Side chain by side chain: a minibinder for a Phaeobacter plasmid stabilization protein

The starting design was a 65-residue minibinder, two helices joined by a loop, modelled against a plasmid stabilization system protein from Phaeobacter. Every structure and outcome here came from computation, with nothing measured in a lab.

Target sequence: MAYIRKETQKCLRVDYRITPVAVEDAIHAYLDEDELARLIATLVRDPTVGRKTDEDYHHVAGDLTLRYRIHQASPDLMMVYVLRIHRRQPAPRFGGRMAQGARVVRDLALDVVKSRIAALLKEGN

Starting binder: MSRDDIDDGALQLFLIFSRVVKEYGEAAATSGEDALDVGRRAAARAARLFAENERETRRRVAARQ

A model of the two together, with the target as the first chain:
Amino acid sequence: MAYIRKETQKCLRVDYRITPVAVEDAIHAYLDEDELARLIATLVRDPTVGRKTDEDYHHVAGDLTLRYRIHQASPDLMMVYVLRIHRRQPAPRFGGRMAQGARVVRDLALDVVKSRIAALLKEGN
Amino acid sequence: MSRDDIDDGALQLFLIFSRVVKEYGEAAATSGEDALDVGRRAAARAARLFAENERETRRRVAARQ
Repeated sequence: MAYIRKETQKCLRVDYRITPVAVEDAIHAYLDEDELARLIATLVRDPTVGRKTDEDYHHVAGDLTLRYRIHQASPDLMMVYVLRIHRRQPAPRFGGRMAQGARVVRDLALDVVKSRIAALLKEGN
Repeated sequence: MSRDDIDDGALQLFLIFSRVVKEYGEAAATSGEDALDVGRRAAARAARLFAENERETRRRVAARQ
């Protein structure tokens, strides 16, 4: 989608990446696919929607806070890097024994993504 | 290059997680079985899907070298 800012008539493409650490955060927070899609759509529509502190931006949406960075990769491409995702009170949408079952799935997913992060660090990143 | 393939693989892990939890919730809510037993089966399914995703990610990374 072409974006025109303050009568500049400039077309700007916006794309995004989500780091493995942010994926771990999302799994820990029980974020669902629709929530992630809405958060990304907001950032792609306006990467400066968040509040900037130093080099990072923070976008608050309900009980979620996204920490992200933007980078002008070329004159017509801006990249949004989602670095962290924080939910104030992470919990599955159900309680009792159903919550215990969901936790089993989440703990497994967390183990896998943590292994991937460890592998990236070993490669000197 | 290989970083982008690894990042894409991580996003796929999240999508698998999100879908398995959603399917688990529906199954546990409509099943006559104990929710924890349904959850253990969902975890076993997720484990298989995660392993497949990790193998696919490694294949893509190796193919680009």

Along the binder's first helix, A10 lay against target P20 and V23, F14 sat among target A26, L31, D32, E33 and L36, and F17 reached target I27, V105, R106 and A109. Further on, binder Y24 rested against target F94, M98, G101 and A102. The second helix ran from target R97 to R116, which formed a salt bridge with binder E54.

Each variant below was made from the best design so far, called the reference, and compared with it. All substitutions were in the binder.

1. D34N removed the charge from a loop aspartate that formed a salt bridge with target R97. The predicted verdict was neutral for binding, and the starting design remained the reference. N34 found no lasting partner, and binder L36 also lost touch with target R97. The bridge probably contributed little, as is common for charge pairs that compete with water.

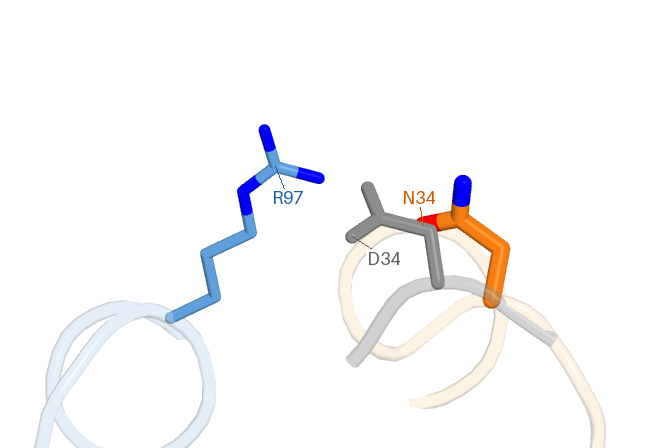
D34N beside target R97, with the old side chain in gray, the new one in orange and the target in blue. Here and below, any dashes link polar atoms that lie close in one sampled model; the text goes by what most predictions agree on, which may be fewer bonds.

2. F14M and A43L came together. F14 had filled the site lined by target A26, L31, D32, E33 and L36, while A43, on the second helix, only grazed target V104, V105 and L108. In this binder, the pair sharply reduced predicted binding and was dropped. M14 exchanged target E33 for I27, L43 settled against target V104 and L108, and binder D34 and A35 let go of target R97. Losing a flat, rigid ring could have hurt, as could the added bulk at 43, but this variant could not separate them.

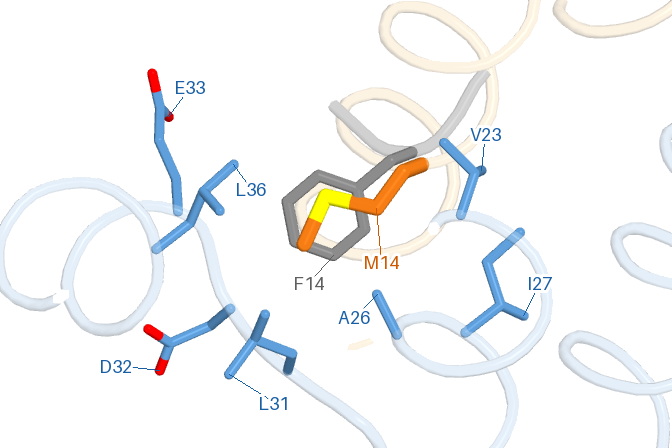
F14M among target V23, A26, I27, L31, D32, E33 and L36.

3. A43L and A47F enlarged two alanines a turn apart on the second helix, both of which had brushed target L108. We'd expect far weaker binding from this variant than from the reference, so neither was kept. L43 met target V104 and F47 met target L108, but binder D34 lost its salt bridge and binder L36 came away from target R97 and Q100. The extra bulk may have levered the start of the helix off the target.

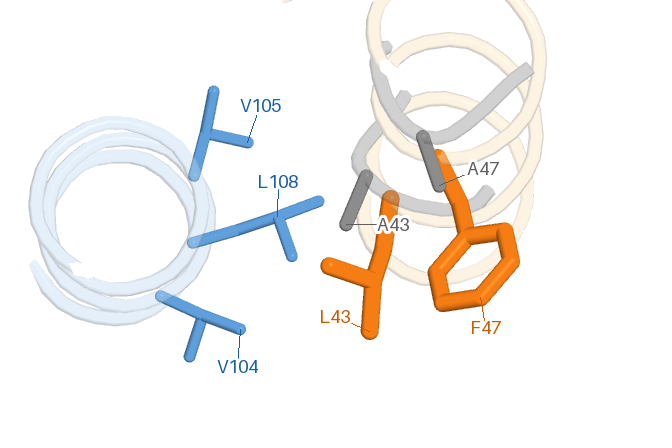
A43L and A47F with target V104, V105 and L108.

4. G25P and E26R altered the far end of the first helix, where G25 lay just within reach of target F94 and M98 and E26 had no regular partner. Computed affinity stayed about level, and the reference stood. P25 leaned on target F94 and binder K22 formed a salt bridge with target D34, while binder A28 lost target M98. The gains and losses may have cancelled.

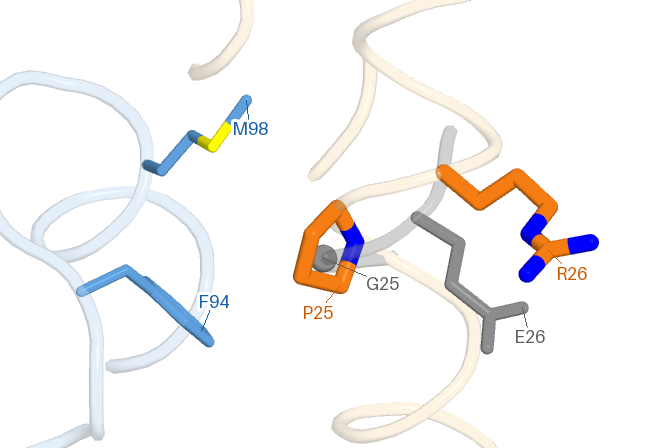
G25P and E26R, shown with target F94 and M98.

5. T57G removed a side chain late in the second helix that had only skimmed target R116. Predicted binding stayed put, and so did the reference. G57 made no persistent contact, suggesting that the threonine had added little to the interface.

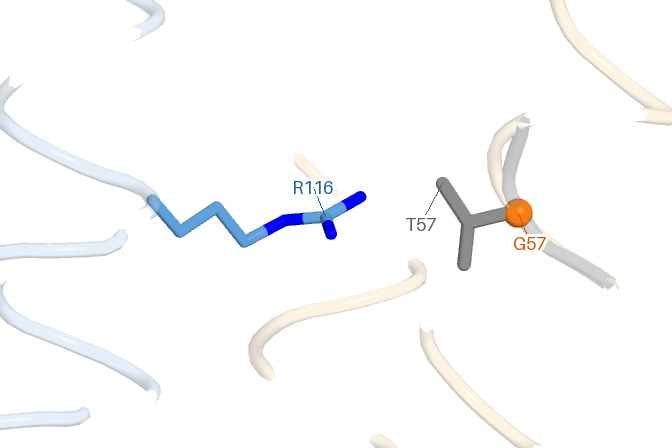
T57G near target R116.

6. D4E lengthened an acidic side chain at the edge of target R17, and A47E replaced the alanine that brushed target L108. The pair was predicted to stabilize binding and became the new reference. E4 now lay against target R17, and E47 against target L108. Glutamate has two methylene groups ahead of its charge, so extra reach and packing surface plausibly helped, though neither substitution could be credited alone.

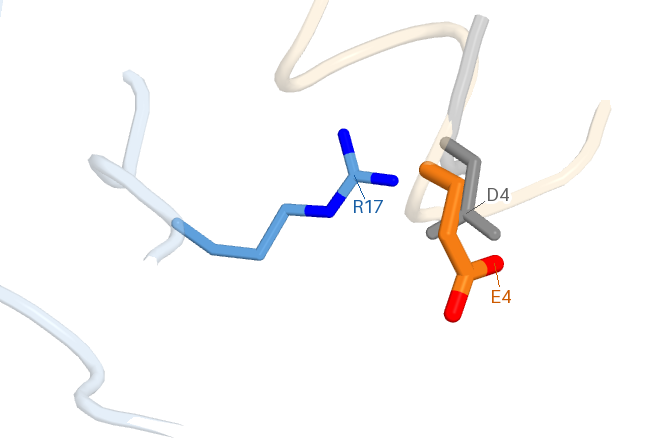
D4E beside target R17.

7. F14R put a long, positively charged side chain in place of the ring seated between target A26, L36 and the L31 to E33 loop. In this binder, it greatly reduced predicted binding and was set aside. The complex could not be modelled reliably, so there were no new contacts to interpret. A likely cost was bringing a charge, which prefers to stay hydrated, into a partly hydrophobic site.

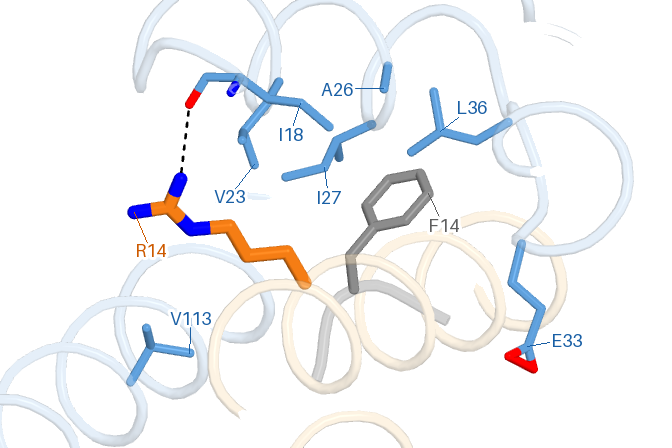
F14R with target I18, V23, A26, I27, E33, L36 and V113.

8. V21F and G39W added a large aromatic to each helix. V21 had rested on target V105, and G39 had faint contact with target G101, V104 and V105. Binding was expected to be much weaker than the reference's, and the pair was discarded. F21 reached target Y30, F94 and A102, and W39 covered target M98, G101, A102 and V105. Meanwhile binder Y24 lost both target F94 and its hydrogen bond to the backbone of target M98. The new rings seem to have crowded a surface that Y24 already occupied.

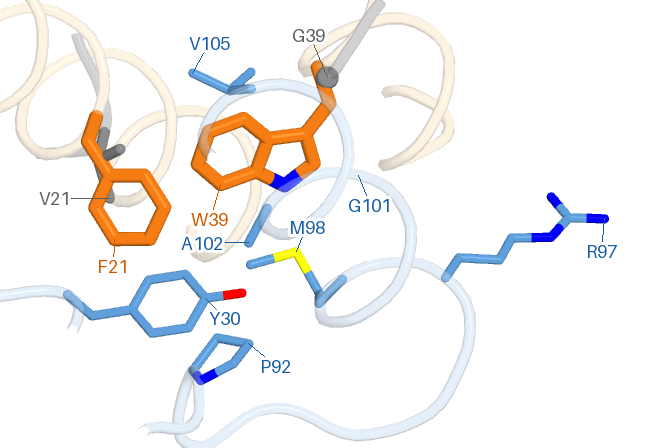
G39W and V21F among target Y30, P92, R97, M98, G101, A102 and V105.

9. L13M exchanged a branched side chain for a more flexible one at a first-helix position touching target V112, V113 and R116. Predicted affinity rose, and M13 joined E4 and E47 in the reference. The methionine kept target V113 and R116, while contacts appeared elsewhere: binder M1 with target L120, binder A43 with target L108, and a salt bridge from binder R58 to target E123. Since position 13 itself gained no partner, its flexibility may have let both helices settle more closely.

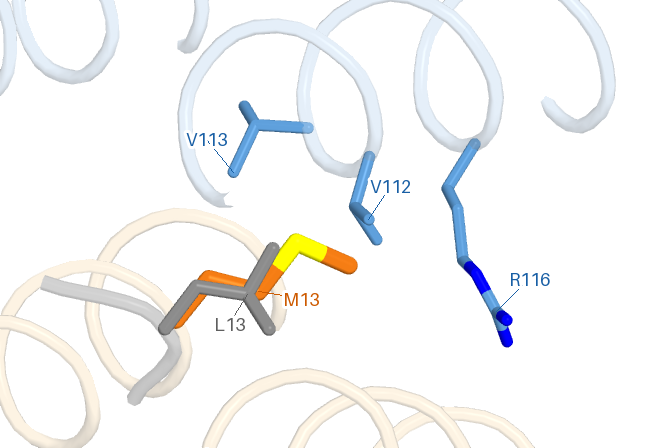
L13M against target V112, V113 and R116.

10. M1S shortened the terminal residue lying on target L120, and L11F enlarged a first-helix leucine on the fringe of target Y16, I18, V23 and L36. Modelled binding hardly moved, leaving the reference unchanged. F11 engaged target I18 and L36, while S1 left the target and binder R58 picked up target L120. This looked like an even exchange of hydrophobic contacts.

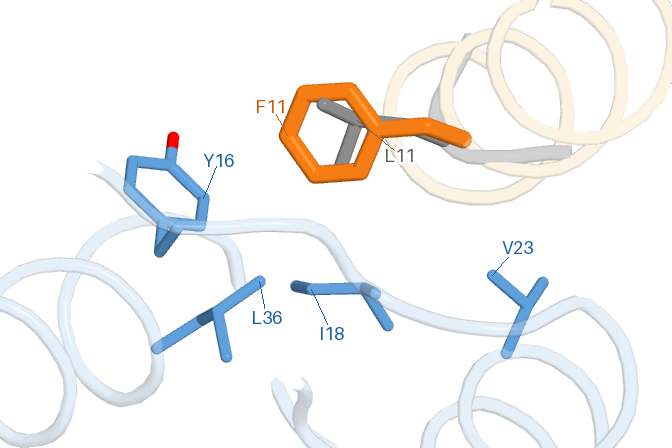
L11F near target Y16, I18, V23 and L36.

11. R3I and V21I placed two isoleucines in the first helix. R3 had no consistent contact, and V21 sat on target V105. The computed effect on binding was neutral, and neither was carried forward. I3 stayed unengaged, while I21 kept target V105 and added A102. Position 21 apparently had room for one more carbon, with no clear benefit from it.

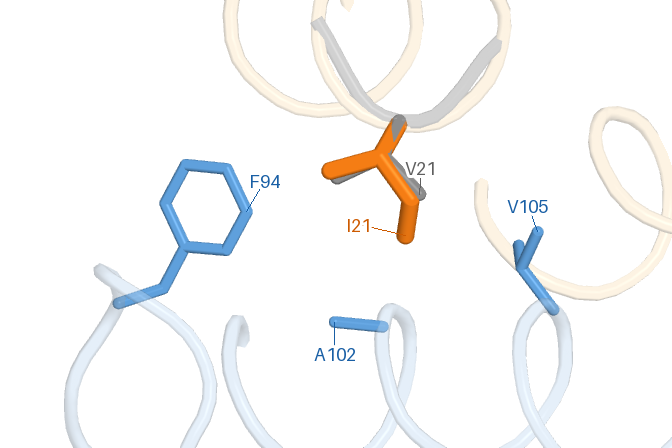
V21I with target F94, A102 and V105.

12. G9L replaced a first-helix glycine that had no hold on the target, and A35P changed the residue opening the second helix, against target R97 and M98. Together they boosted predicted binding and were adopted into the reference. L9 only grazed target L120, P35 kept the alanine's partners, and binder I6 gained target I117. These contacts did not readily explain the gain. Leucine favors a helix more than glycine does, and proline often suits a helix's first turn, so either might have steadied the binder's shape.

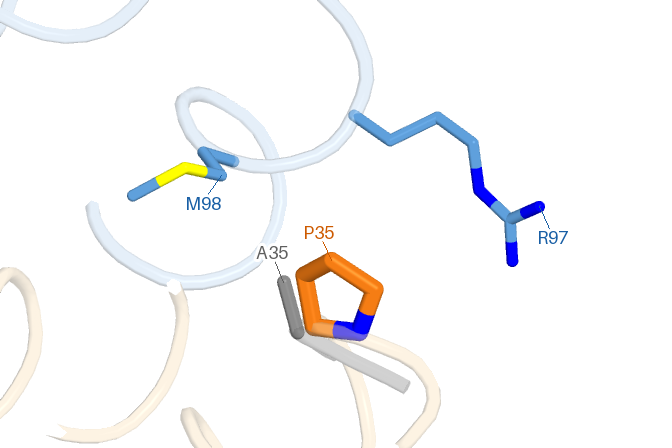
A35P beside target R97 and M98.

13. F14W enlarged the ring beside the target's L31 to E33 loop, and R58M removed a second-helix charge that paired with target E123 but also sat near the positive target R116. Expected binding was on par with the reference, which was retained. W14 kept the old contacts, added target I27 and hydrogen bonded to the backbone of target L31, while M58 lay on target L120. Losing the salt bridge, along with binder S18's hydrogen bond to target E33, may have offset those gains.

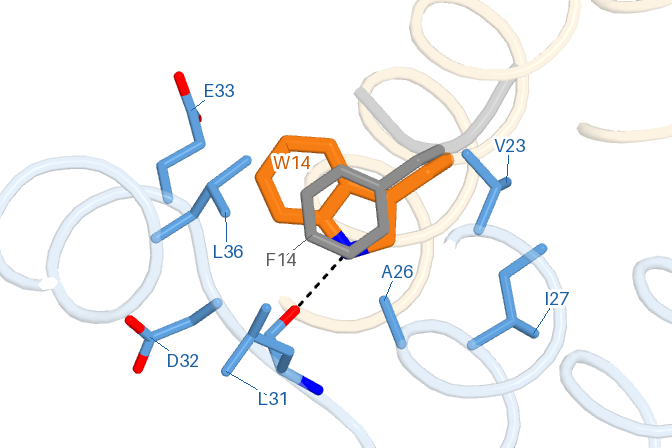
F14W among target V23, A26, I27, L31, D32, E33 and L36.

14. F14Y added only a hydroxyl to the ring held between target A26, L36 and the neighboring loop. Predicted affinity held roughly level, so F14 stayed. Y14 nestled against target A26, L31 and L36 and made hydrogen bonds to the backbone of target L31, D32 and E33. Such bonds replace ones to water, which may be why they brought no net gain.

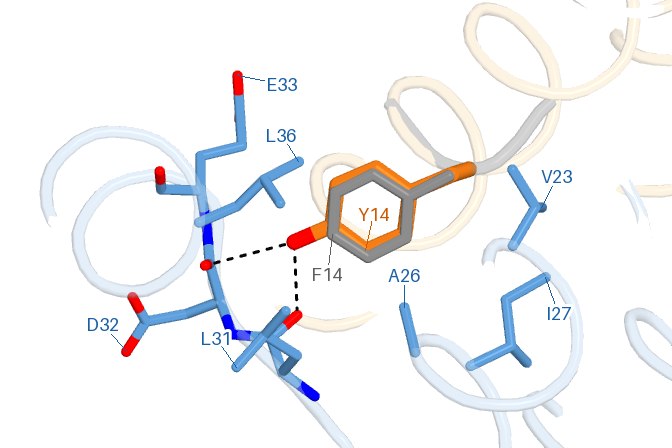
F14Y with target V23, A26, I27, L31, D32, E33 and L36.

15. A10L enlarged the alanine on target P20 and V23, and F14H put a smaller, more polar ring into the site by target A26 and L36. Computed binding stayed about where it was, and the reference carried on. L10 additionally reached target I117, which binder I6 lost. H14 kept target A26 and L36 and hydrogen bonded to the backbone of target L31, perhaps making up for its reduced packing.

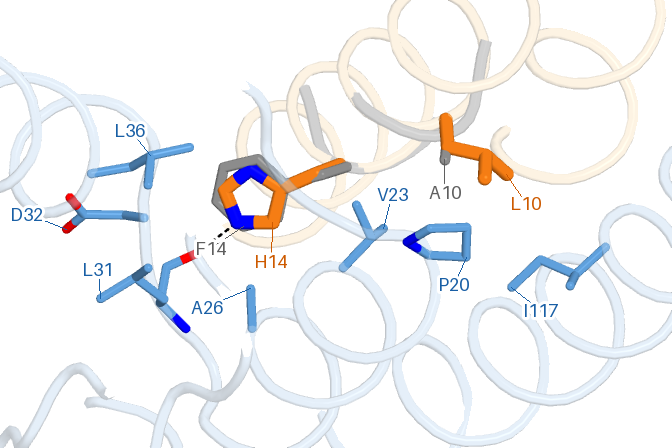
F14H and A10L with target P20, V23, A26, L31, D32, L36 and I117.

16. A43L and F50M both changed the second helix. By now A43 fitted against target V104, V105 and L108, and F50 against target A109 and V112. The pair was predicted to destabilize binding and was not kept. L43 touched target L108 and A109, while M50 left both of the ring's partners for target V113. Both sets of contacts had moved along the target helix, suggesting a disturbed fit that either substitution could have caused.

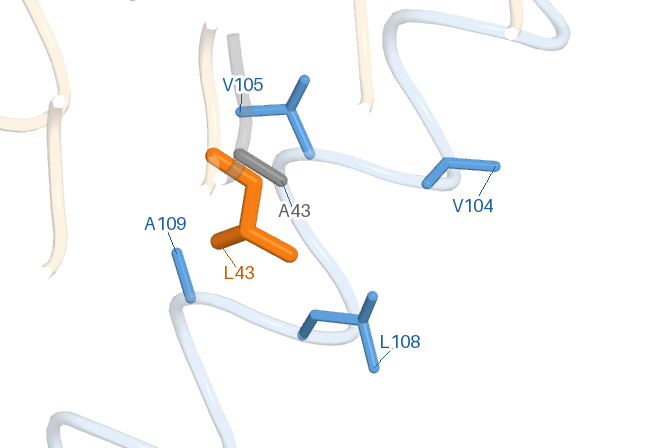
A43L beside target V104, V105, L108 and A109.

17. F14R was tried again, now in a reference carrying L9, M13 and P35, with F14 still between target A26, L36 and the loop. In this binder, it reduced predicted binding, less severely than before, and was again dropped. This time R14 could be placed, touching target V23, I27 and L36 and hydrogen bonding to the backbone of target L31. Binder S18 lost its bond to target E33. Even with acidic target residues nearby, arginine seemed a poor substitute for an aromatic ring.

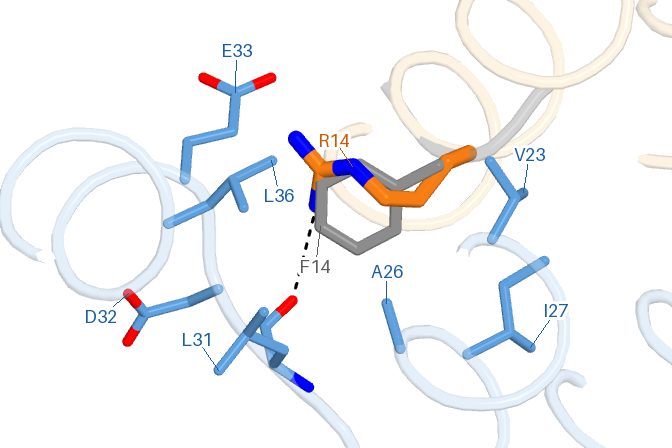
F14R among target V23, A26, I27, L31, D32, E33 and L36.

18. A42E introduced a charge at a second-helix position in glancing contact with target V105. We'd expect this variant to bind about as well as the reference, which stayed in place. E42 remained just as marginal to target V105, probably because its side chain could turn toward solvent.

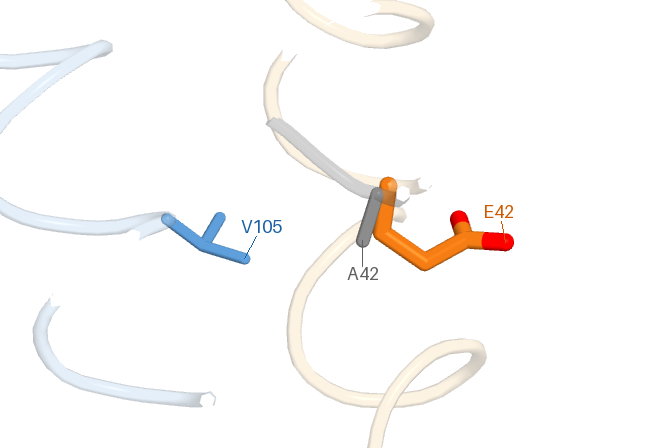
A42E near target V105.

The best design overall was variant 12, carrying D4E, G9L, L13M, A35P and A47E. Its predicted binding was far better than the starting design's, and its interface was modelled with confidence.

Final binder: MSREDIDDLALQMFLIFSRVVKEYGEAAATSGEDPLDVGRRAAARAERLFAENERETRRRVAARQ

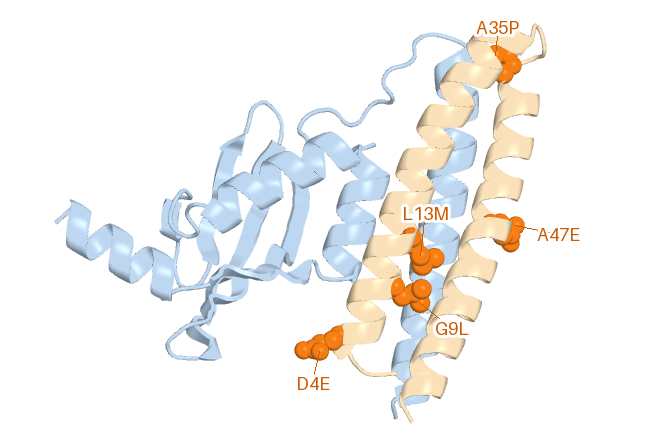
The whole final complex, with the target in pale blue, the binder in pale orange and the side chains that differ from the start as orange spheres.

For this target, the predictions favored a largely hydrophobic interface built around binder F14, F17, Y24 and F50. The evidence was firmest at position 14, where the site between target A26, L31 and L36 preferred an aromatic ring. Tyrosine matched phenylalanine, tryptophan and histidine were tolerated alongside other substitutions, and arginine fared worse both times. F17 and Y24 were never substituted and F50 never alone, so their importance rested mainly on their modelled contacts.

Around that core, the predictions favored a flexible methionine at 13, facing target V112 and V113. They also favored two pairs whose members were never separated: glutamates at 4 and 47, reaching target R17 and L108, and leucine at 9 with proline at 35. Single substitutions at binder positions 34, 42 and 57 made little difference.

Besides arginine at 14, the predictions mainly disfavored large hydrophobic side chains where the second helix passed close to target G101 through L108. Every variant carrying G39W, A43L or A47F lost predicted binding, although each held a second substitution. The safest reading was to keep binder positions 39 and 43 small and 21 modest in size, and to weigh each added contact against those it displaced.